# Shaping a minibinder against an OmpR/PhoB-type domain

The target is a bacterial OmpR/PhoB-type domain-containing protein: MTDAPGTRLTCGSIVLDTERRLLTCRDGPHHLTPKESQLLEAFLRHQGQVLSRQFLMKLVWDTDFVQDTRTLEVHVHWLRQKIESGTGAPHMIHTVRGVGYVFRPDGAPPEGLATPSDRQ

The starting design is a 92-residue minibinder: MSKVEKFREYLKKKAKKSAEKYLEAAKKVYKKTGSIEKARKEFKRQAGRDLVLLFEFQSELGIAFTPEEYEEAEEIFDEIMEEYFEKAVAAQ

Predicted starting complex, target first:
């Protein structure tokens, strides 16, 4: 039974109510700022996909100018502190150097790092 | 005065010249398309260049915004930039 008509995105222990900007995770509920909520929504809708800095800046901040992406980096940091905190919590948001970020709820590293050498 | 009210005053001083440049870019889009809304979209796209001012302000004052203060500062940023655009539209 859903209490609100907005989009609820569920991934493992993470539930995001995008209308209320309410994140529920292992450590309890967090209210998110609009940008935090929009960014987390992008990750939850694109699980396992590498999202470029350009894509995220356009989606959340409506700009193509990515010479300085510190606002994205700060928001990723704030999300990590909320969803990856606690003993044993996986690293869900992975930086893909030179490209952007990928979200994996189980903490698996990005598949772009899975080369033949990973079979050792 | 709150950190975010200080940011408002900072932004009015630091963004004036850059906003004028972004308005020129928006005017070119208006001339090509006849659309105020496409011009507004171009202005807002260009204004993203000034998002760095949130970090320059924090550095100059030796402070850090909380997430809530950052959100409020972004709202102020959007308000100030929209005021520049709306004034330019009204002057046409």
């Amino acid at each position: 039974m859903t209490d609100a008509p907005g989009t609820r995105l569920t991934c493992g222990s993470i539930v995001l109510d995008t209308e209320r900007r309410l994140l529920t995770c292992r450590d309890g509920p967090h209210h998110l700022t609009p940008k935090e909520s929009q960014l987390l929504e992008a990750f939850l809708r694109h699980q396992g996909q590498v999202l470029s800095r350009q894509f995220l800046m356009k989606l959340v901040w409506d700009t193509d100018f990515v010479q300085d992406t510190r606002t994205l980096e700060v928001h990723v940091h704030w999300l990590r502190q909320k969803i990856e905190s606690g003993t044993g919590a996986p690293h869900m948001i992975h930086t893909v150097r030179g490209v952007g970020y990928v979200f994996r709820p189980d903490g698996a590293p990005p598949e772009g790092l899975a080369t033949p050498s990973d079979r050792q | 005065m709150s950190k975010v009210e200080k940011f408002r005053e900072y932004l009015k001083k630091k963004a004036k010249k850059s906003a004028e440049k972004y308005l020129e870019a928006a005017k070119k889009v208006y001339k090509k398309t006849g659309s105020i809304e496409k011009a507004r979209k171009e202005f807002k796209r260009q204004a993203g260049r000034d998002l760095v001012l949130l970090f320059e302000f924090q550095s100059e004052l030796g402070i850090a915004f909380t997430p809530e203060e950052y959100e409020e500062a972004e709202e102020i940023f959007d308000e100030i930039m929209e005021e520049y655009f709306e004034k330019a539209v009204a002057a046409q």

The binder docks through its second and third helices. On helix 2, Arg45 forms a salt bridge with target Asp64 and joins Gln46 and Arg49 around target Phe65, while Leu51, Val52 and Phe55 add nonpolar contacts. On helix 3, Pro67 and Tyr70 rest against target Trp78, and Glu74 hydrogen-bonds to target Trp61.

Every structure and outcome here is a computed prediction, with no laboratory measurement behind it. Each round makes replacements in the baseline, the best design so far.

## Round 1

Are arginine 49 to tyrosine and phenylalanine 65 to glutamate likely to hurt the binder's interaction with the target?

Result: Yes, predicted binding falls sharply. Arg49 lies against target Phe65 in the baseline, and the binder's own Phe65, in a loop, grazes target Trp78. The variant has no reliable pose, so neither replacement can be singled out.

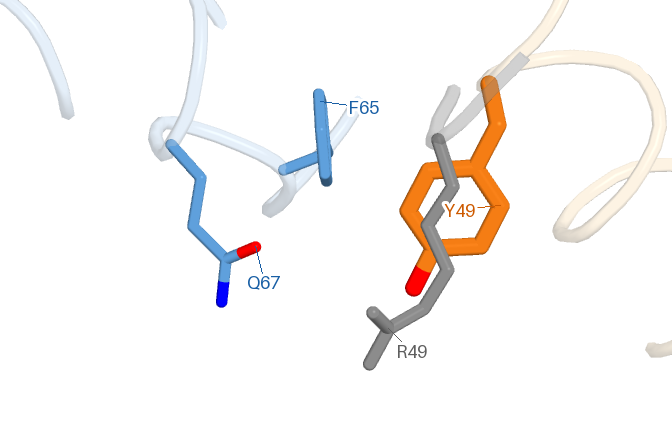
Arginine 49 to tyrosine near target Phe65 and Gln67, with the old side chain gray, the new one orange and target residues blue. Each close-up shows one of several predicted models, with close polar atoms joined by dashes; the discussion ignores those that don't recur across predictions.

## Round 2

Glutamate 71 to aspartate with alanine 88 to glycine: good idea or bad?

Result: Good, as predicted affinity rises. The shorter Asp71 keeps target Thr33 but releases Pro34, while position 88 stays off the interface. Binder Glu74 gains a hydrogen bond to target His75, and binder Asp78 a salt bridge to target Lys35, suggesting that helix 3 settles more snugly. Both replacements enter the baseline.

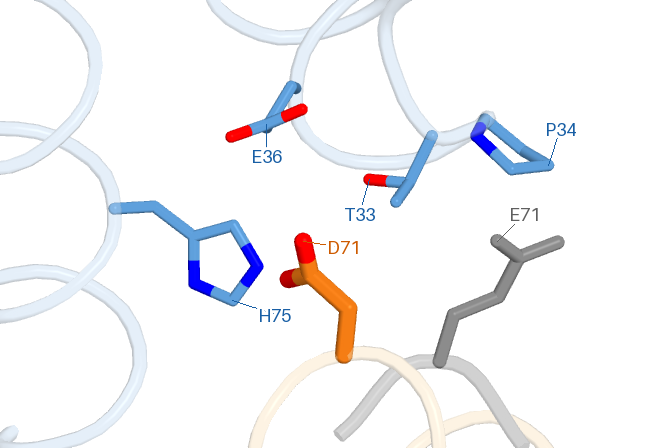
Glutamate 71 to aspartate beside target Thr33, Pro34, Glu36 and His75.

## Round 3

Is there any binding penalty from arginine 45 to lysine with phenylalanine 55 to leucine?

Result: Yes, a penalty is predicted. Lys45 preserves the salt bridge to target Asp64 but loses Phe65. Leu55 reaches only target Arg70, where the larger ring also covered Thr71 and Val74. Either loss of packing could be responsible, and the baseline stands.

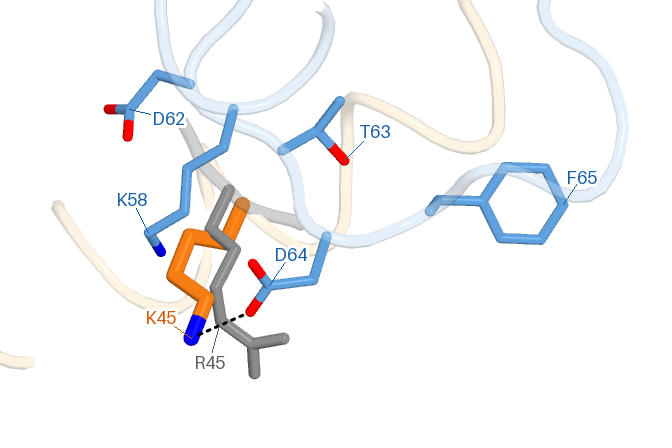
Arginine 45 to lysine among target Lys58, Asp62, Thr63, Asp64 and Phe65.

## Round 4

Is arginine 49 to tyrosine with glutamate 74 to aspartate enhancing, neutral or detrimental?

Result: Strongly detrimental in the prediction. Baseline Glu74 hydrogen-bonds to target Trp61, Thr71 and His75, which a shorter acid might struggle to reach. With no dependable pose, and Arg49 also changed beside target Phe65, that remains a guess.

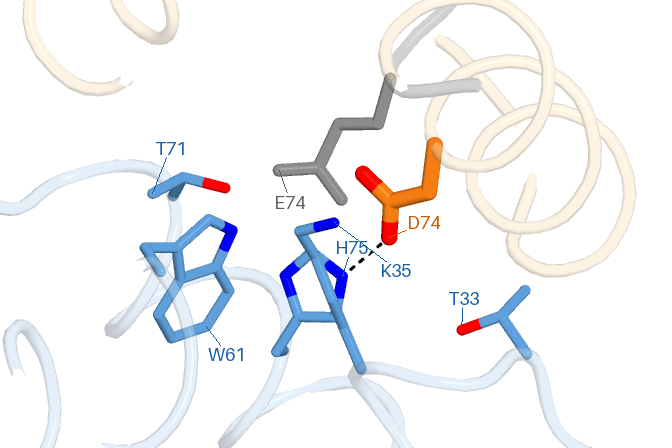
Glutamate 74 to aspartate near target Thr33, Lys35, Trp61, Thr71 and His75.

## Round 5

Does valine 52 to phenylalanine reduce affinity?

Result: No, modelled affinity increases, and this becomes the baseline. Valine sits against target Asp68, whereas the ring only brushes Asp68 and Arg70, so the benefit may be indirect. Binder Glu56 gains a salt bridge to target Arg70. Binder Glu74 takes over target Lys35 from binder Asp78, giving up its bond to target His75.

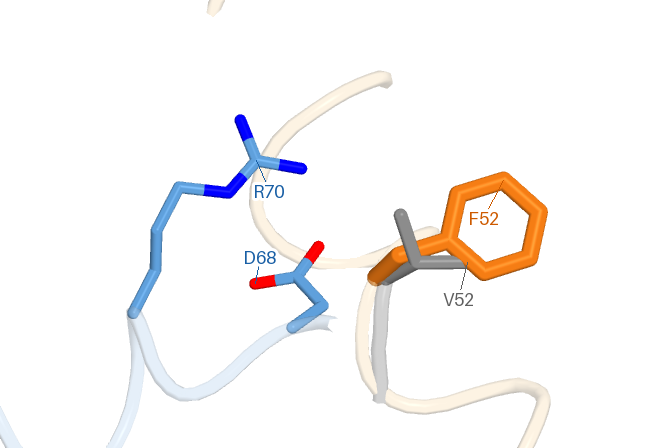
Valine 52 to phenylalanine beside target Asp68 and Arg70.

## Round 6

Is the proline 67 to phenylalanine variant predicted to be the better binder?

Result: No, it is predicted to be worse. The ring keeps proline's contact with target Trp78 and adds His77, but both salt bridges gained in round 5 disappear. Extra bulk at the start of helix 3 may shift the binder, and the older contacts that return seem not to compensate.

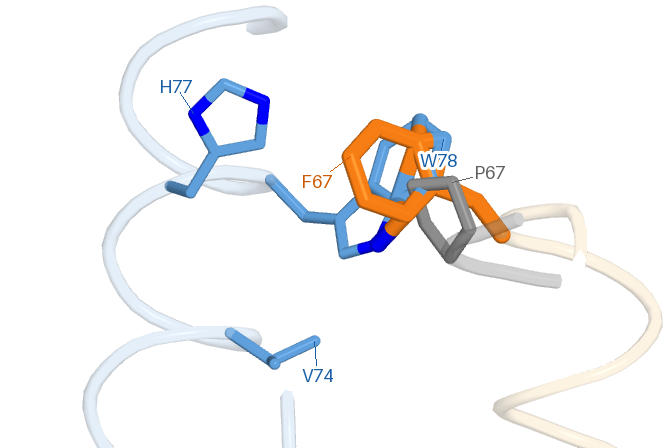
Proline 67 to phenylalanine near target Val74, His77 and Trp78, with the old binder laid onto the new pose.

## Round 7

Would arginine 45 to valine with glutamate 74 to aspartate harm the interaction?

Result: Yes, severely, according to the prediction. Val45 makes only a backbone hydrogen bond to target Thr63, losing Asp64 and Phe65. Asp74 just skims target Lys35 and His75, without glutamate's salt bridge or its bond to Trp61. Losing both charge pairs probably explains the drop.

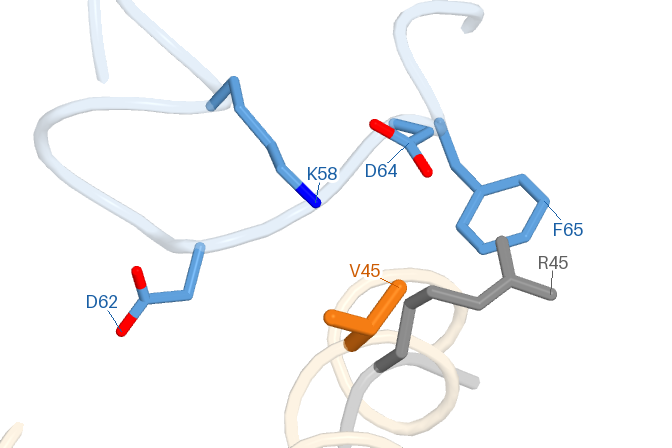
Arginine 45 to valine near target Lys58, Asp62, Asp64 and Phe65.

## Round 8

Is it a good idea to combine arginine 45 to leucine with arginine 49 to phenylalanine?

Result: No, expected binding drops steeply. Both new side chains still touch target Phe65, but leucine cannot form a salt bridge with Asp64, and binder Leu51 leaves target Trp61. Nonpolar packing alone seems a poor substitute beside this acidic loop.

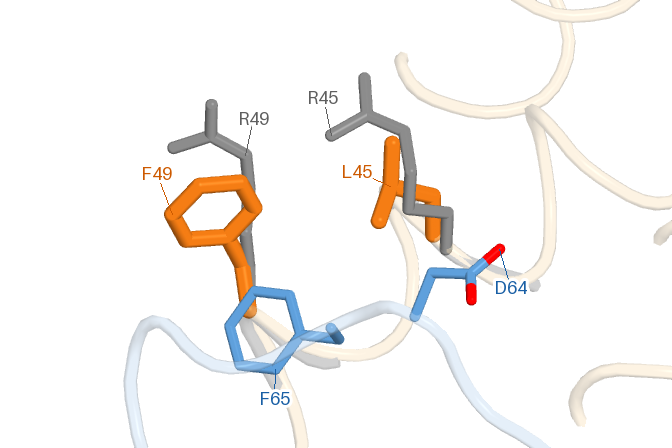
Arginine 45 to leucine and arginine 49 to phenylalanine at target Asp64 and Phe65, with the old binder laid onto the new pose.

## Round 9

Do serine 59 to alanine and aspartate 71 to glutamate carry a penalty?

Result: Yes, a large predicted one. Neither residue at position 59 holds a steady target contact. Glu71 regains target Pro34 alongside Thr33, while binder Glu74 loses its salt bridge to target Lys35. This fits round 2 in favoring a shorter residue at 71, though neither round isolates it.

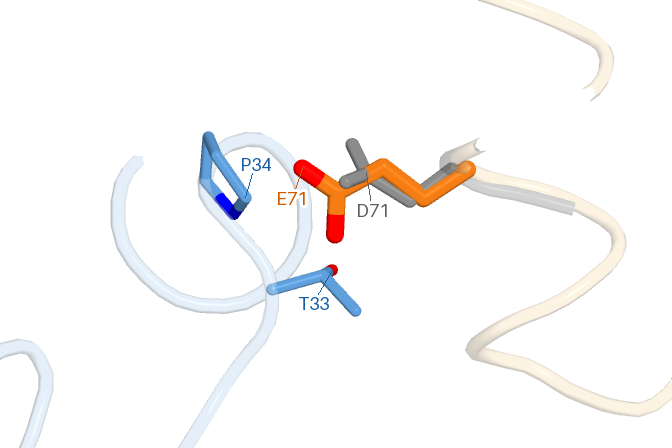
Aspartate 71 to glutamate beside target Thr33 and Pro34.

## Round 10

How would you classify arginine 45 to phenylalanine with proline 67 to valine?

Result: Highly detrimental to computed binding. The pair removes the charge facing target Asp64 and alters the residue on target Trp78. No trustworthy pose emerges to show which matters more.

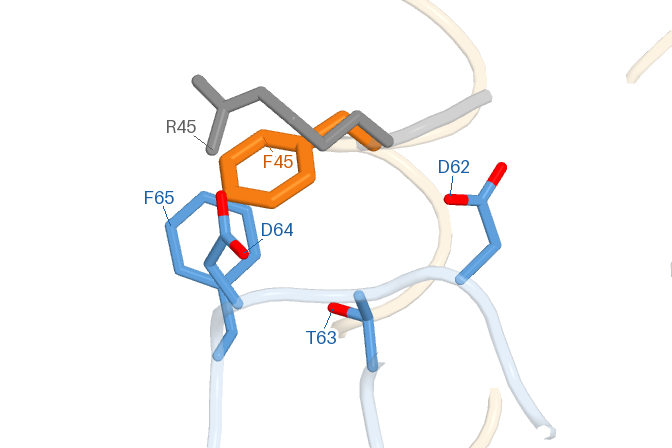
Arginine 45 to phenylalanine near target Asp62, Thr63, Asp64 and Phe65, with the variant laid onto the earlier pose.

## Round 11

Do arginine 45 to histidine and glutamate 74 to arginine lower affinity?

Result: Yes, predicted affinity plunges. Histidine is mostly uncharged and so a weaker partner for target Asp64, while Arg74 could repel target Lys35. Both explanations are inferences, since the variant cannot be placed with confidence.

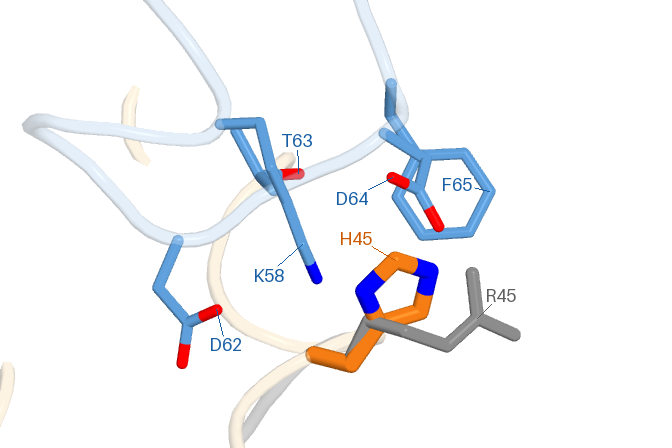
Arginine 45 to histidine near target Lys58, Asp62, Thr63, Asp64 and Phe65, with the variant laid onto the earlier pose.

## Round 12

Does glutamine 46 to valine with phenylalanine 52 to leucine make a better binder?

Result: No, a much worse one is predicted. Val46 loses target Phe65, as does binder Arg45. Leu52 grazes target Asp68 and Arg70 much as the ring does, but the bridge from binder Glu56 to target Arg70 breaks. Helix 2 appears to loosen at both sites.

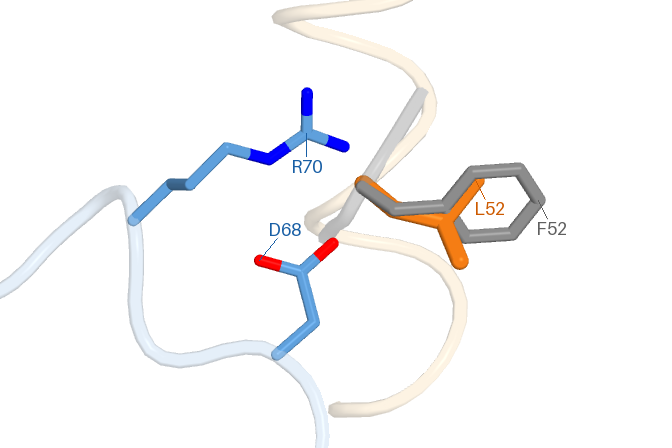
Phenylalanine 52 to leucine beside target Asp68 and Arg70.

## Round 13

Are phenylalanine 55 to tyrosine and glutamate 68 to glycine likely to hurt?

Result: Yes, the predicted loss is large, and no credible pose remains. An added hydroxyl might crowd target Arg70, Thr71 and Val74, where Phe55 sits. Binder Glu68 hardly meets target Thr33, but glycine could weaken helix 3.

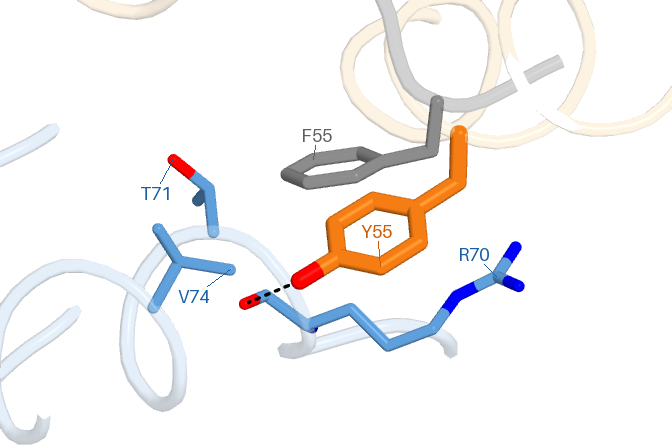
Phenylalanine 55 to tyrosine near target Arg70, Thr71 and Val74.

## Round 14

Alanine 25 to valine with arginine 49 to lysine: good or bad for binding?

Result: Very bad, as modelled. Position 25, on helix 1, has no steady target contact before or after. Lys49 still meets target Phe65, but binder Arg45 and Gln46 let go of it, and binder Glu56 loses target Arg70. Either replacement might have shifted helix 2.

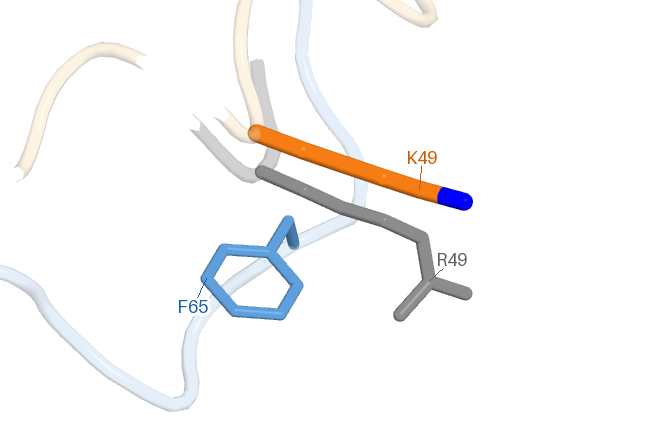
Arginine 49 to lysine beside target Phe65.

## Round 15

Is there a cost to tyrosine 70 to glutamine?

Result: Yes, predicted binding weakens. Gln70 retains target Trp78 but loses tyrosine's packing on His75 and hydrogen bond to Thr71. A ring tipped with a hydroxyl seems better suited to spanning all three. Despite a new salt bridge from binder Lys44 to target Asp62, the baseline stays.

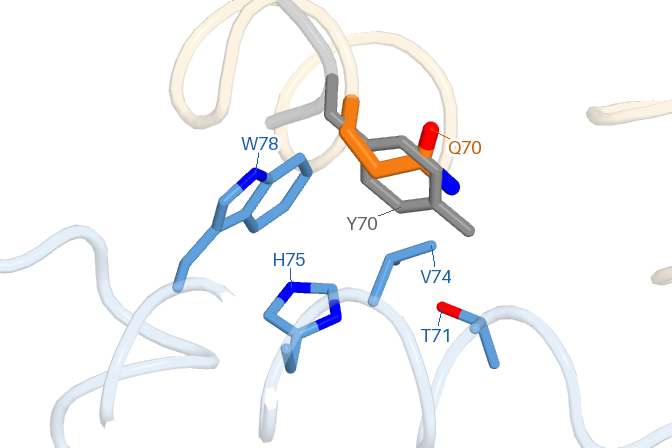
Tyrosine 70 to glutamine among target Thr71, Val74, His75 and Trp78.

## Round 16

Is phenylalanine 55 to aspartate with aspartate 71 to asparagine enhancing, neutral or detrimental?

Result: Enhancing, by prediction, and both are kept. Asp55 gives up target Val74 but stays against Arg70 and hydrogen-bonds to the Thr71 backbone. An acid plausibly suits this positively charged spot. Asn71 keeps target Thr33. The pair shares the credit, and gains even though binder Arg45 and Gln46 leave target Phe65 and binder Glu74 loses target Lys35.

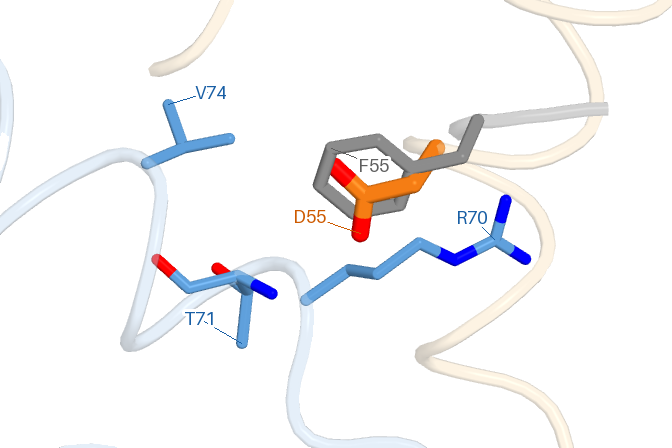
Phenylalanine 55 to aspartate beside target Arg70, Thr71 and Val74.

## What does this target want from a binder?

The best design comes from round 16: MSKVEKFREYLKKKAKKSAEKYLEAAKKVYKKTGSIEKARKEFKRQAGRDLFLLDEFQSELGIAFTPEEYNEAEEIFDEIMEEYFEKGVAAQ

It differs from the start by Phe52, Asp55, Asn71 and Gly88. It is predicted to bind far better, with a confidently modelled interface.

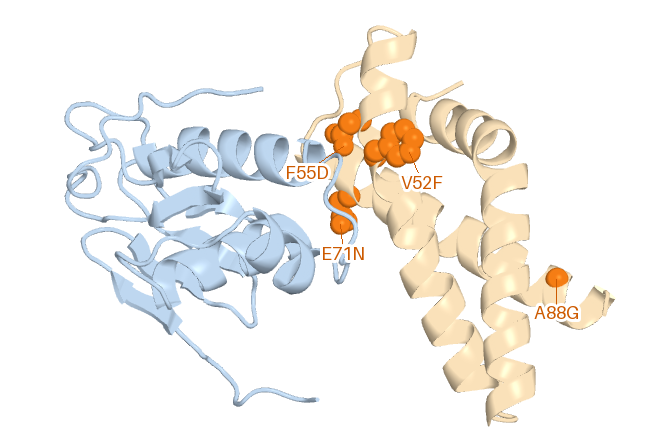
The final complex, with the target pale blue, the binder pale orange and side chains that differ from the start as orange spheres.

On helix 2, the predictions favor arginine at 49 against target Phe65, leucine at 51 on target Trp61, and phenylalanine at 52 by target Asp68. Acids at 55 and 56 flank target Arg70, with Glu56 forming the salt bridge.

On helix 3, they favor compact proline at 67 on target Trp78, and tyrosine at 70 spanning target Thr71, His75 and Trp78. Position 71 seems to suit a short polar residue beside target Thr33, and 74 a glutamate long enough to reach target Trp61.

They disfavor a large ring at 67 and glutamine at 70, each tested alone. Every variant replacing Arg45, Arg49 or Glu74 also fares worse, though always with a second change, and Arg45 holds no steady contact in the final design. The safest reading is to keep those residues and avoid trading charged side chains for nonpolar ones along this polar surface.